The target was sporulation initiation phosphotransferase B from Planococcaceae.

Target sequence: MDKPMTVAQSLRHARHDFLNDLQLIKMNLDLGRLQEAQVLIRSYAEASMHASRLADIGLPLTEEWLLTVNWRFPGFNFQVECQAVTAPTHLDGEFQRFLEDFVELAKQQLSPYQVFDCKILLKSDKAFFEIMISCSENWPDLKLVETDGFTVRKECSEDNTMIVVRARMEG

Starting nanobody (VHH) binder, numbered sequentially along the chain: QLQLVESGGGLVQAGGSLRLSCTASGSIGFSGWFRQGPGKEREFVAYISYSQSRRWYADSVKGRFTISRDNAKNTLYLQMNSLKSEDTAVYYCAALAEDDYDDAVWGKGTRVTVSS

Here is the predicted structure of the unmutated complex.
Amino acid sequence: MDKPMTVAQSLRHARHDFLNDLQLIKMNLDLGRLQEAQVLIRSYAEASMHASRLADIGLPLTEEWLLTVNWRFPGFNFQVECQAVTAPTHLDGEFQRFLEDFVELAKQQLSPYQVFDCKILLKSDKAFFEIMISCSENWPDLKLVETDGFTVRKECSEDNTMIVVRARMEG
Amino acid sequence: QLQLVESGGGLVQAGGSLRLSCTASGSIGFSGWFRQGPGKEREFVAYISYSQSRRWYADSVKGRFTISRDNAKNTLYLQMNSLKSEDTAVYYCAALAEDDYDDAVWGKGTRVTVSS
Repeated sequence: MDKPMTVAQSLRHARHDFLNDLQLIKMNLDLGRLQEAQVLIRSYAEASMHASRLADIGLPLTEEWLLTVNWRFPGFNFQVECQAVTAPTHLDGEFQRFLEDFVELAKQQLSPYQVFDCKILLKSDKAFFEIMISCSENWPDLKLVETDGFTVRKECSEDNTMIVVRARMEG
Repeated sequence: QLQLVESGGGLVQAGGSLRLSCTASGSIGFSGWFRQGPGKEREFVAYISYSQSRRWYADSVKGRFTISRDNAKNTLYLQMNSLKSEDTAVYYCAALAEDDYDDAVWGKGTRVTVSS
């Protein structure tokens, strides 16, 4: 990516997305589709809770990357779930670089009009921190780089690629 | 006054594909596809935010339909794969002008018929 998003650009995108979410809820209510509107509201609340948890684990570069990726890479639809309560904060830059490199490589596999659905799950326990990336595509040739701070495991199936970045909390 | 024109509908055999387009007369904010099958109420199909960072699909079309947009052309797309007879419907584009918060504008619809 050429330049990071400015604060103003990020706030503009967030405002538009918020307004669009409200508009979709309103349209479903106007059509008498109450259950669909309720599902949307819960979905938005859950996303906000995960963003709040993400802010608390001490990875500001990784947090910014995760919050802005869908605006920067329209061929991907990332959903982020944060179950981690702590993280190895000294690896923040390395995680951010890994995520950027992953998307830059994966987008080379996109055909026009294709959208990849991906989930990113962050987990922690006392010993380890993990970033798990699951995408609805098979990428057996995607080559990902480890650092001294974490390991990378990739498992591919016919319709899914799972990538696990695993780091020790103390190290 | 925003106007929407759908195209791309037609007759297709089950298992086939169609791509719908919706061209707006100006910049659009919220946009999505809805459909109305024979004897049924109009239902949500797919939604995409202006930034394309948020996409939402009805459960009945997840994995088969893909929504996208080209903001430079004021155009919304719906790629429909693995079509089933229950996808037979008139498909409507809905959108708001950029910065509009009132009722959405609807297109006239484009008919999709899936034969078995």

All structures and outcomes described here were predicted by a structural model and have not been verified by measurement.

## Variant 1: Asp103→Glu

The Asp103→Glu variant was predicted to bind the target about as tightly as the running best, then the starting design. Asp103, in the binder's CDR3 loop, formed a salt bridge with target Lys26 but lay near the like-charged target Asp30. The longer glutamate made no lasting contact, so the lost attraction and relieved repulsion may have cancelled. Asp103 was retained.

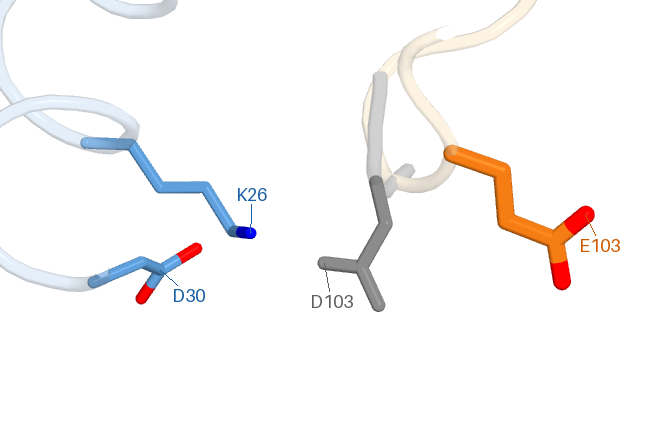
Asp103→Glu beside target Lys26 and Asp30, with the old side chain in gray, the new one in orange and target residues in blue. Dashes in these pictures mark polar contacts in a single prediction; some don't hold up in repeat predictions, and the text doesn't count them.

## Variant 2: Arg55→Asn

The binder bearing Arg55→Asn was expected to stick to the target about as well as the running best. Arg55, in CDR2, hydrogen-bonded to the backbone of target Pro74 and rested against target Val115, both in loops. The variant could not be placed reliably, leaving the tolerance unexplained, and arginine was kept.

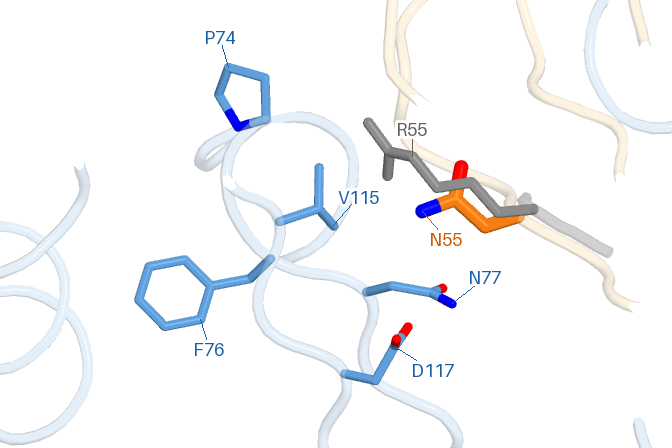
Arg55→Asn with target Pro74, Phe76, Asn77, Val115 and Asp117.

## Variant 3: Tyr47→Gln

Tyr47→Gln had essentially no effect on computed binding and was not adopted. At the edge of CDR2, Tyr47 lay against Asn20 and Leu24 on a target helix and hydrogen-bonded to target Asp21. Glutamine offers hydrogen bonds without an aromatic ring, but the model was too uncertain to show whether it formed any.

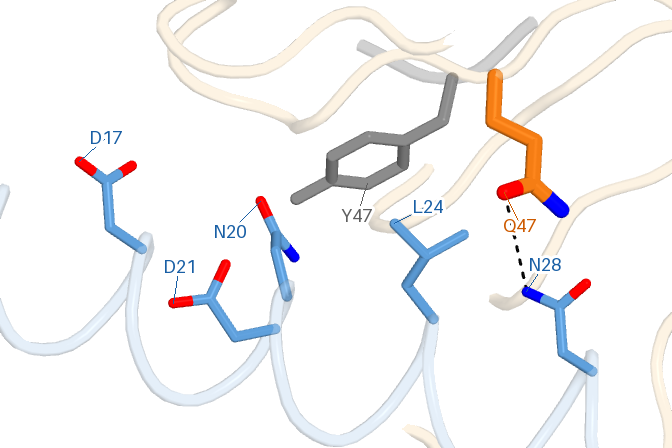
Tyr47→Gln with target Asn20, Asp21 and Leu24.

## Variant 4: Phe30→Val

The Phe30→Val variant was modelled as binding about as tightly as the running best. The ring of Phe30, in CDR1, covered target Gln23, Leu24 and Met27. A smaller hydrophobic side chain may have sufficed, although no dependable structure supported this reading. Phe30 stayed.

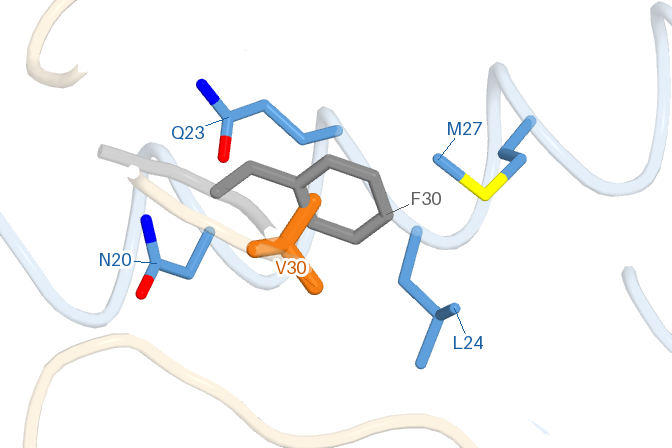
Phe30→Val with target Gln23, Leu24 and Met27.

## Variant 5: Ser53→Asn

The binder bearing Ser53→Asn was predicted to hold the target about as well as the running best. Ser53, in CDR2, hydrogen-bonded to target Asp17 and Trp71 while nestling against Asn70 and Trp71. Asparagine is also fairly small and polar, which might explain the tolerance, but its contacts remained unresolved. Serine was kept.

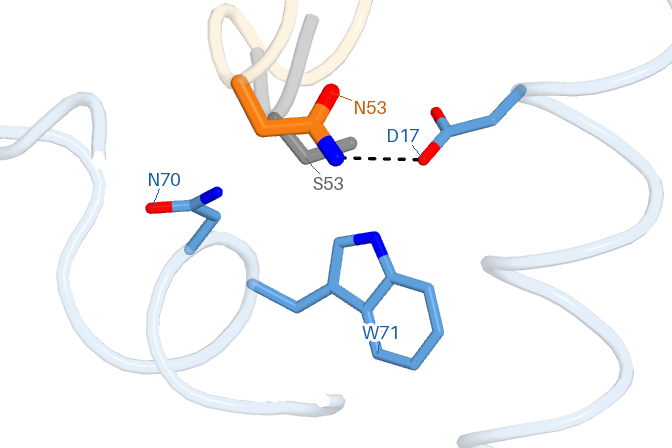
Ser53→Asn with target Asp17, Asn70 and Trp71.

## Variant 6: Arg54→Leu

Arg54→Leu was computed to be unfavorable relative to the running best and was dropped. Binder Arg54 lay against the acidic target residues Asp17 and Asp21, forming a salt bridge with the latter. The variant gave no trustworthy arrangement, but a hydrocarbon side chain would plausibly suit these carboxylates less well than a positive charge.

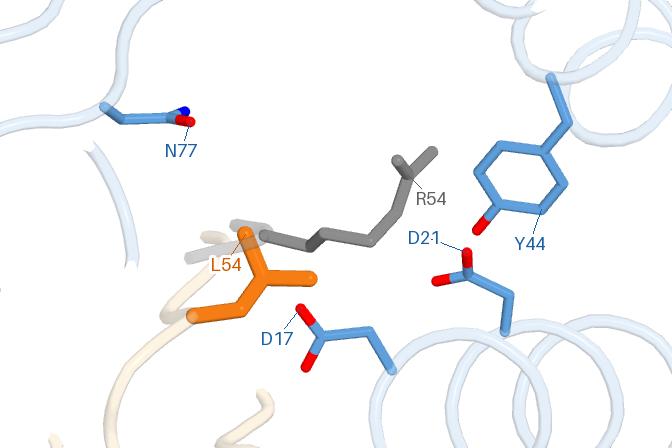
Arg54→Leu with target Asp17, Asp21, Tyr44 and Asn77.

## Variant 7: Tyr47→Pro

The Tyr47→Pro variant was predicted to bind about as tightly as the running best and was not carried forward. Proline still touched target Leu24 but no longer reached Asn20 or Asp21. Nearby, binder Tyr50 and Ser51 lost their hydrogen bonds to target Asn20 and Asp17, and binder Gln52 left target Pro74. A new bond from the backbone of binder Asp102 to target Lys26 may have partly compensated.

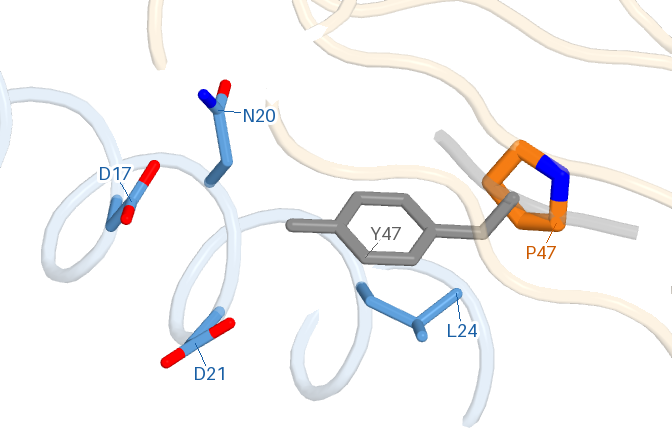
Tyr47→Pro with target Asp17, Asn20, Asp21 and Leu24.

## Variant 8: Ser49→Asn

The binder bearing Ser49→Asn was expected to stick to the target better than the running best, and replaced it. At this CDR2 position, both residues hydrogen-bonded to target Asp17 and leaned on target Asn20. Elsewhere, binder Phe44 and Arg54 lost contact with target Leu24 and Asp17, respectively, and binder Tyr47 lost its hydrogen bond to target Asp21. These contacts did not explain the gain.

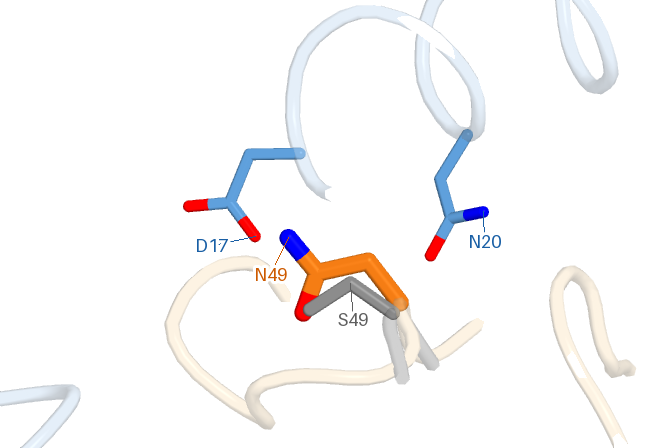
Ser49→Asn with target Asp17 and Asn20.

## Variant 9: Tyr47→Pro with Asn49 present

Tyr47→Pro, made in the new running best, was unfavorable for predicted binding and was discarded. Here Tyr47 hydrogen-bonded to the backbone of target Asn20 and touched target Leu24, whereas the proline variant could not be positioned with confidence. The same change had been neutral alongside Ser49, suggesting that tolerance of a rigid proline depended on its neighbors in the binder.

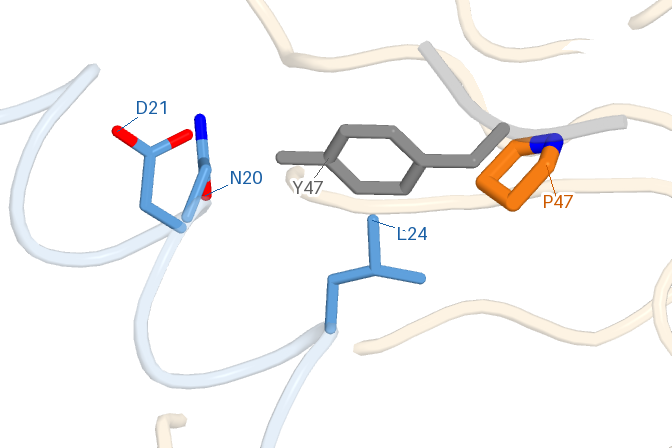
Tyr47→Pro with target Asn20, Asp21 and Leu24.

## Variant 10: Gln52→Gly

The Gln52→Gly variant was computed to bind less tightly than the running best, so Gln52 remained. This CDR2 glutamine rested on target Pro74. Glycine has no side chain to pack there and may also have loosened the loop, though the model was too uncertain to confirm either explanation.

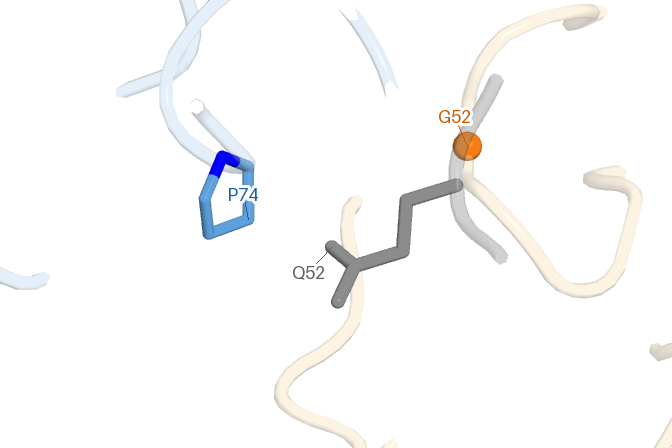
Gln52→Gly with target Pro74.

## Variant 11: Ser51→Asn

The binder bearing Ser51→Asn was predicted to hold the target less well than the running best and was set aside. Binder Ser51 hydrogen-bonded to target Asp17, as did its neighbors Asn49 and Ser53. A larger amide may have fitted poorly in this cluster, but no reliable geometry was obtained.

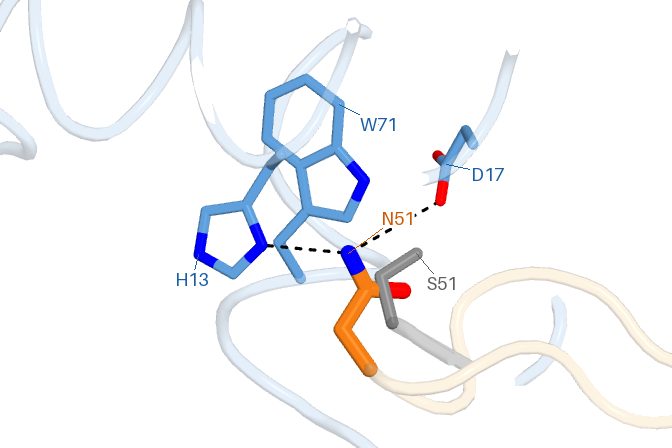
Ser51→Asn with target His13, Asp17 and Trp71.

## Variant 12: Arg54→Asn

Arg54→Asn was modelled as unfavorable against the running best, and arginine was retained. Arg54 lay against target Asp21 and Tyr44 and formed a salt bridge with Asp21; asparagine only hydrogen-bonded to Asp21. Binder Ser51 gained contact with target Trp71, while binder Tyr101 shifted from target Leu22 and Lys26 to Leu19. Together with the leucine result, this suggested that the position needed arginine's charge or reach, and that polarity alone was insufficient.

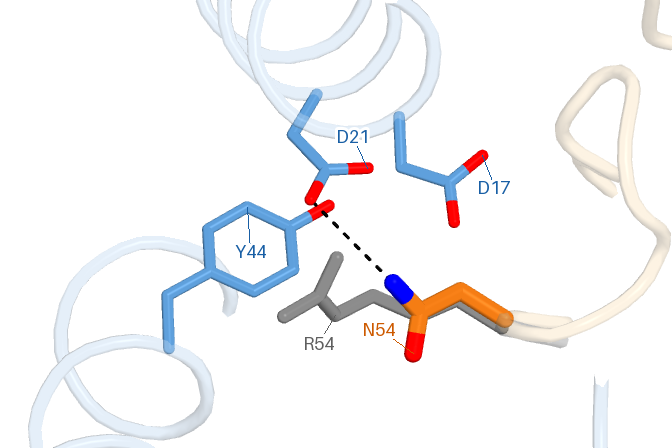
Arg54→Asn with target Asp17, Asp21 and Tyr44.

## Variant 13: Leu96→Ser

The Leu96→Ser variant was predicted to bind far more tightly than the running best, and the change was carried forward with Asn49. Leu96, in CDR3, had only pressed against target Gln23, whereas serine hydrogen-bonded to it. Binder Glu43 gained a salt bridge with target Arg33, binder Phe44 returned to target Leu24, and binder Tyr47 bonded to the backbone of target Asp21.

Within CDR3, Tyr101 lost contact with target Leu22 and Lys26, and Asp103 no longer sat near the like-charged target Asp30. The small polar residue may therefore have both suited the glutamine and let the wider interface settle.

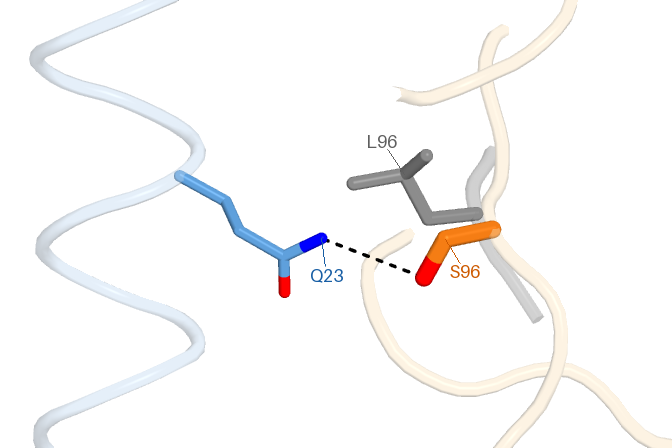
Leu96→Ser with target Gln23.

## Variant 14: Ser53→Arg

The binder bearing Ser53→Arg was expected to stick to the target less well than the running best and was not kept. Arginine preserved the packing against target Asn70 and Trp71 and added a backbone hydrogen bond to Asn70, but gave up serine's bonds to target Asp17 and Trp71. Its long side chain apparently could not replace a short hydroxyl, despite a charge complementary to Asp17.

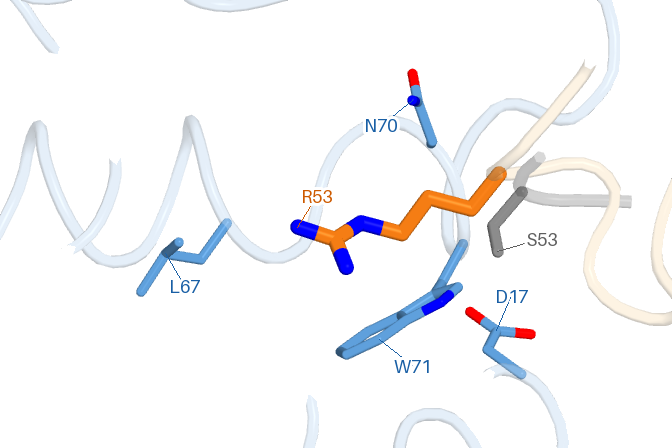
Ser53→Arg with target Asp17, Leu67, Asn70 and Trp71.

## Variant 15: Tyr50→Gly

Tyr50→Gly was favorable for computed binding and joined Asn49 and Ser96 in the running best. This CDR2 residue hydrogen-bonded to target Asn20 through its backbone, so the bond survived removal of the ring. Elsewhere, binder Ser96 lost its hydrogen bond to target Gln23, and binder Glu43 came near the like-charged target Glu36. Neither shift explained the gain, which may instead have reflected glycine's smaller size or backbone freedom.

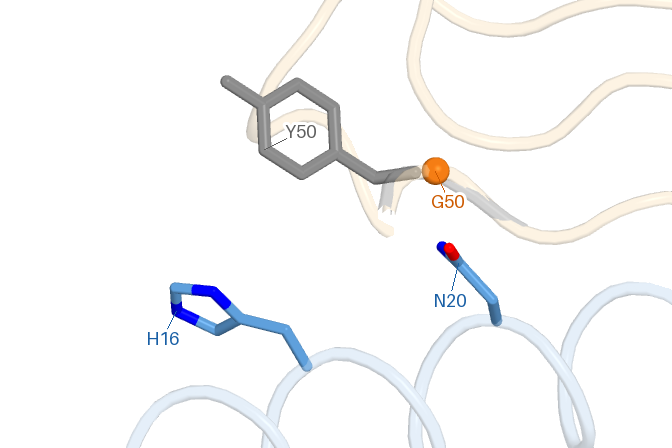
Tyr50→Gly with target His16 and Asn20.

## Variant 16: Trp56→Tyr

The Trp56→Tyr variant was predicted to bind about as tightly as the running best, and tryptophan stayed. Binder Trp56 spanned a helical surface comprising target Asp21, Leu24, Leu40 and Tyr44, while tyrosine touched target Leu40 and Ser43. A smaller aromatic ring thus seemed adequate.

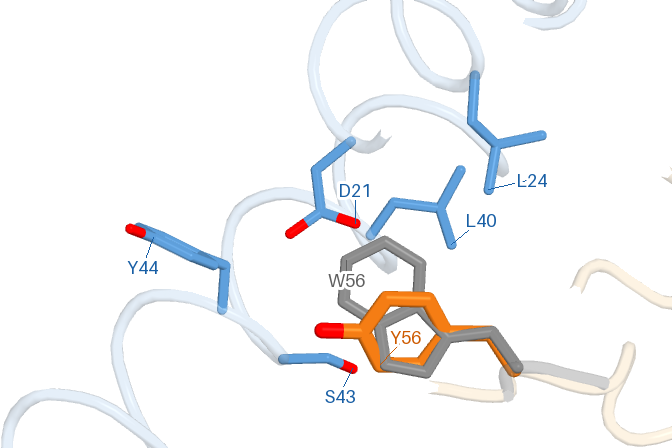
Trp56→Tyr with target Asp21, Leu24, Leu40, Ser43 and Tyr44.

## Variant 17: Ser53→Tyr

The binder bearing Ser53→Tyr was modelled as holding the target less well than the running best and was dropped. Tyrosine still hydrogen-bonded to target Asp17 and packed against Asp17, Asn70 and Trp71, but lost the bond to Trp71, and its backbone bonded to target Asn77 instead of Asn70. Although binder Arg55 gained a salt bridge with target Asp117, binder Arg19, Gln52 and Arg54 parted from target Tyr113, Pro74 and Tyr44, respectively. The bulky ring probably displaced the surrounding interface.

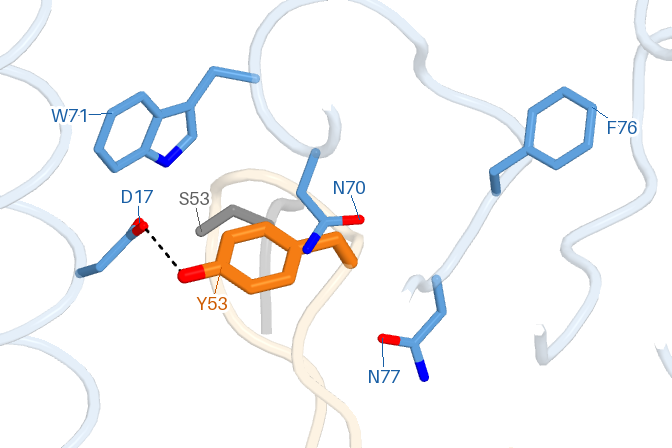
Ser53→Tyr with target Asp17, Asn70, Trp71, Phe76 and Asn77.

## Overall best and target preferences

The overall best design combined Ser49→Asn/Tyr50→Gly/Leu96→Ser. It was predicted to bind far better than the starting design, and its interface was modelled with confidence.

Final sequence: QLQLVESGGGLVQAGGSLRLSCTASGSIGFSGWFRQGPGKEREFVAYINGSQSRRWYADSVKGRFTISRDNAKNTLYLQMNSLKSEDTAVYYCAASAEDDYDDAVWGKGTRVTVSS

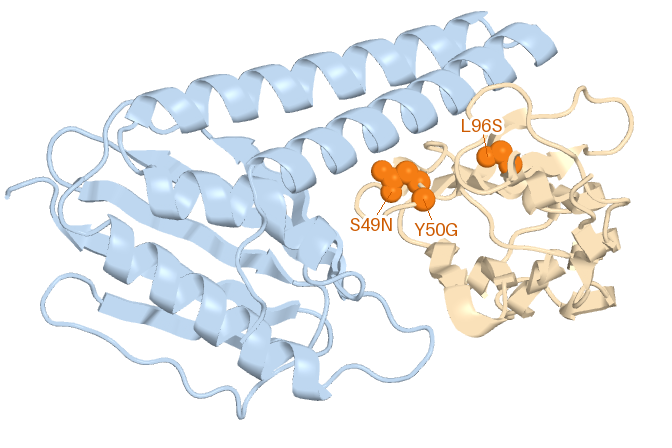
The final complex, with the target in pale blue, the binder in pale orange and Ser49→Asn/Tyr50→Gly/Leu96→Ser as orange spheres.

The predictions favored a binder whose CDR2 met target Asp17, Asn20 and Asp21 with well-fitted polar groups: asparagine at 49, short hydroxyls at 51 and 53, and a long, positively charged side chain at 54. They also favored glycine at 50, where the backbone made the contact, and glutamine at 52 against target Pro74. The largest predicted gain came from a small polar residue at binder position 96, although its hydrogen bond to target Gln23 did not persist in the final model.

Binder Phe30, Phe34, Phe44, Tyr47, Trp56 and Trp106 covered the target's hydrophobic Leu24, Met27, Leu31 and Leu40, with valine tolerated at 30 and tyrosine at 56. The predictions argued against bulky residues at 53, uncharged replacements at 54, asparagine at 51, glycine at 52 and, once Asn49 was present, proline at 47.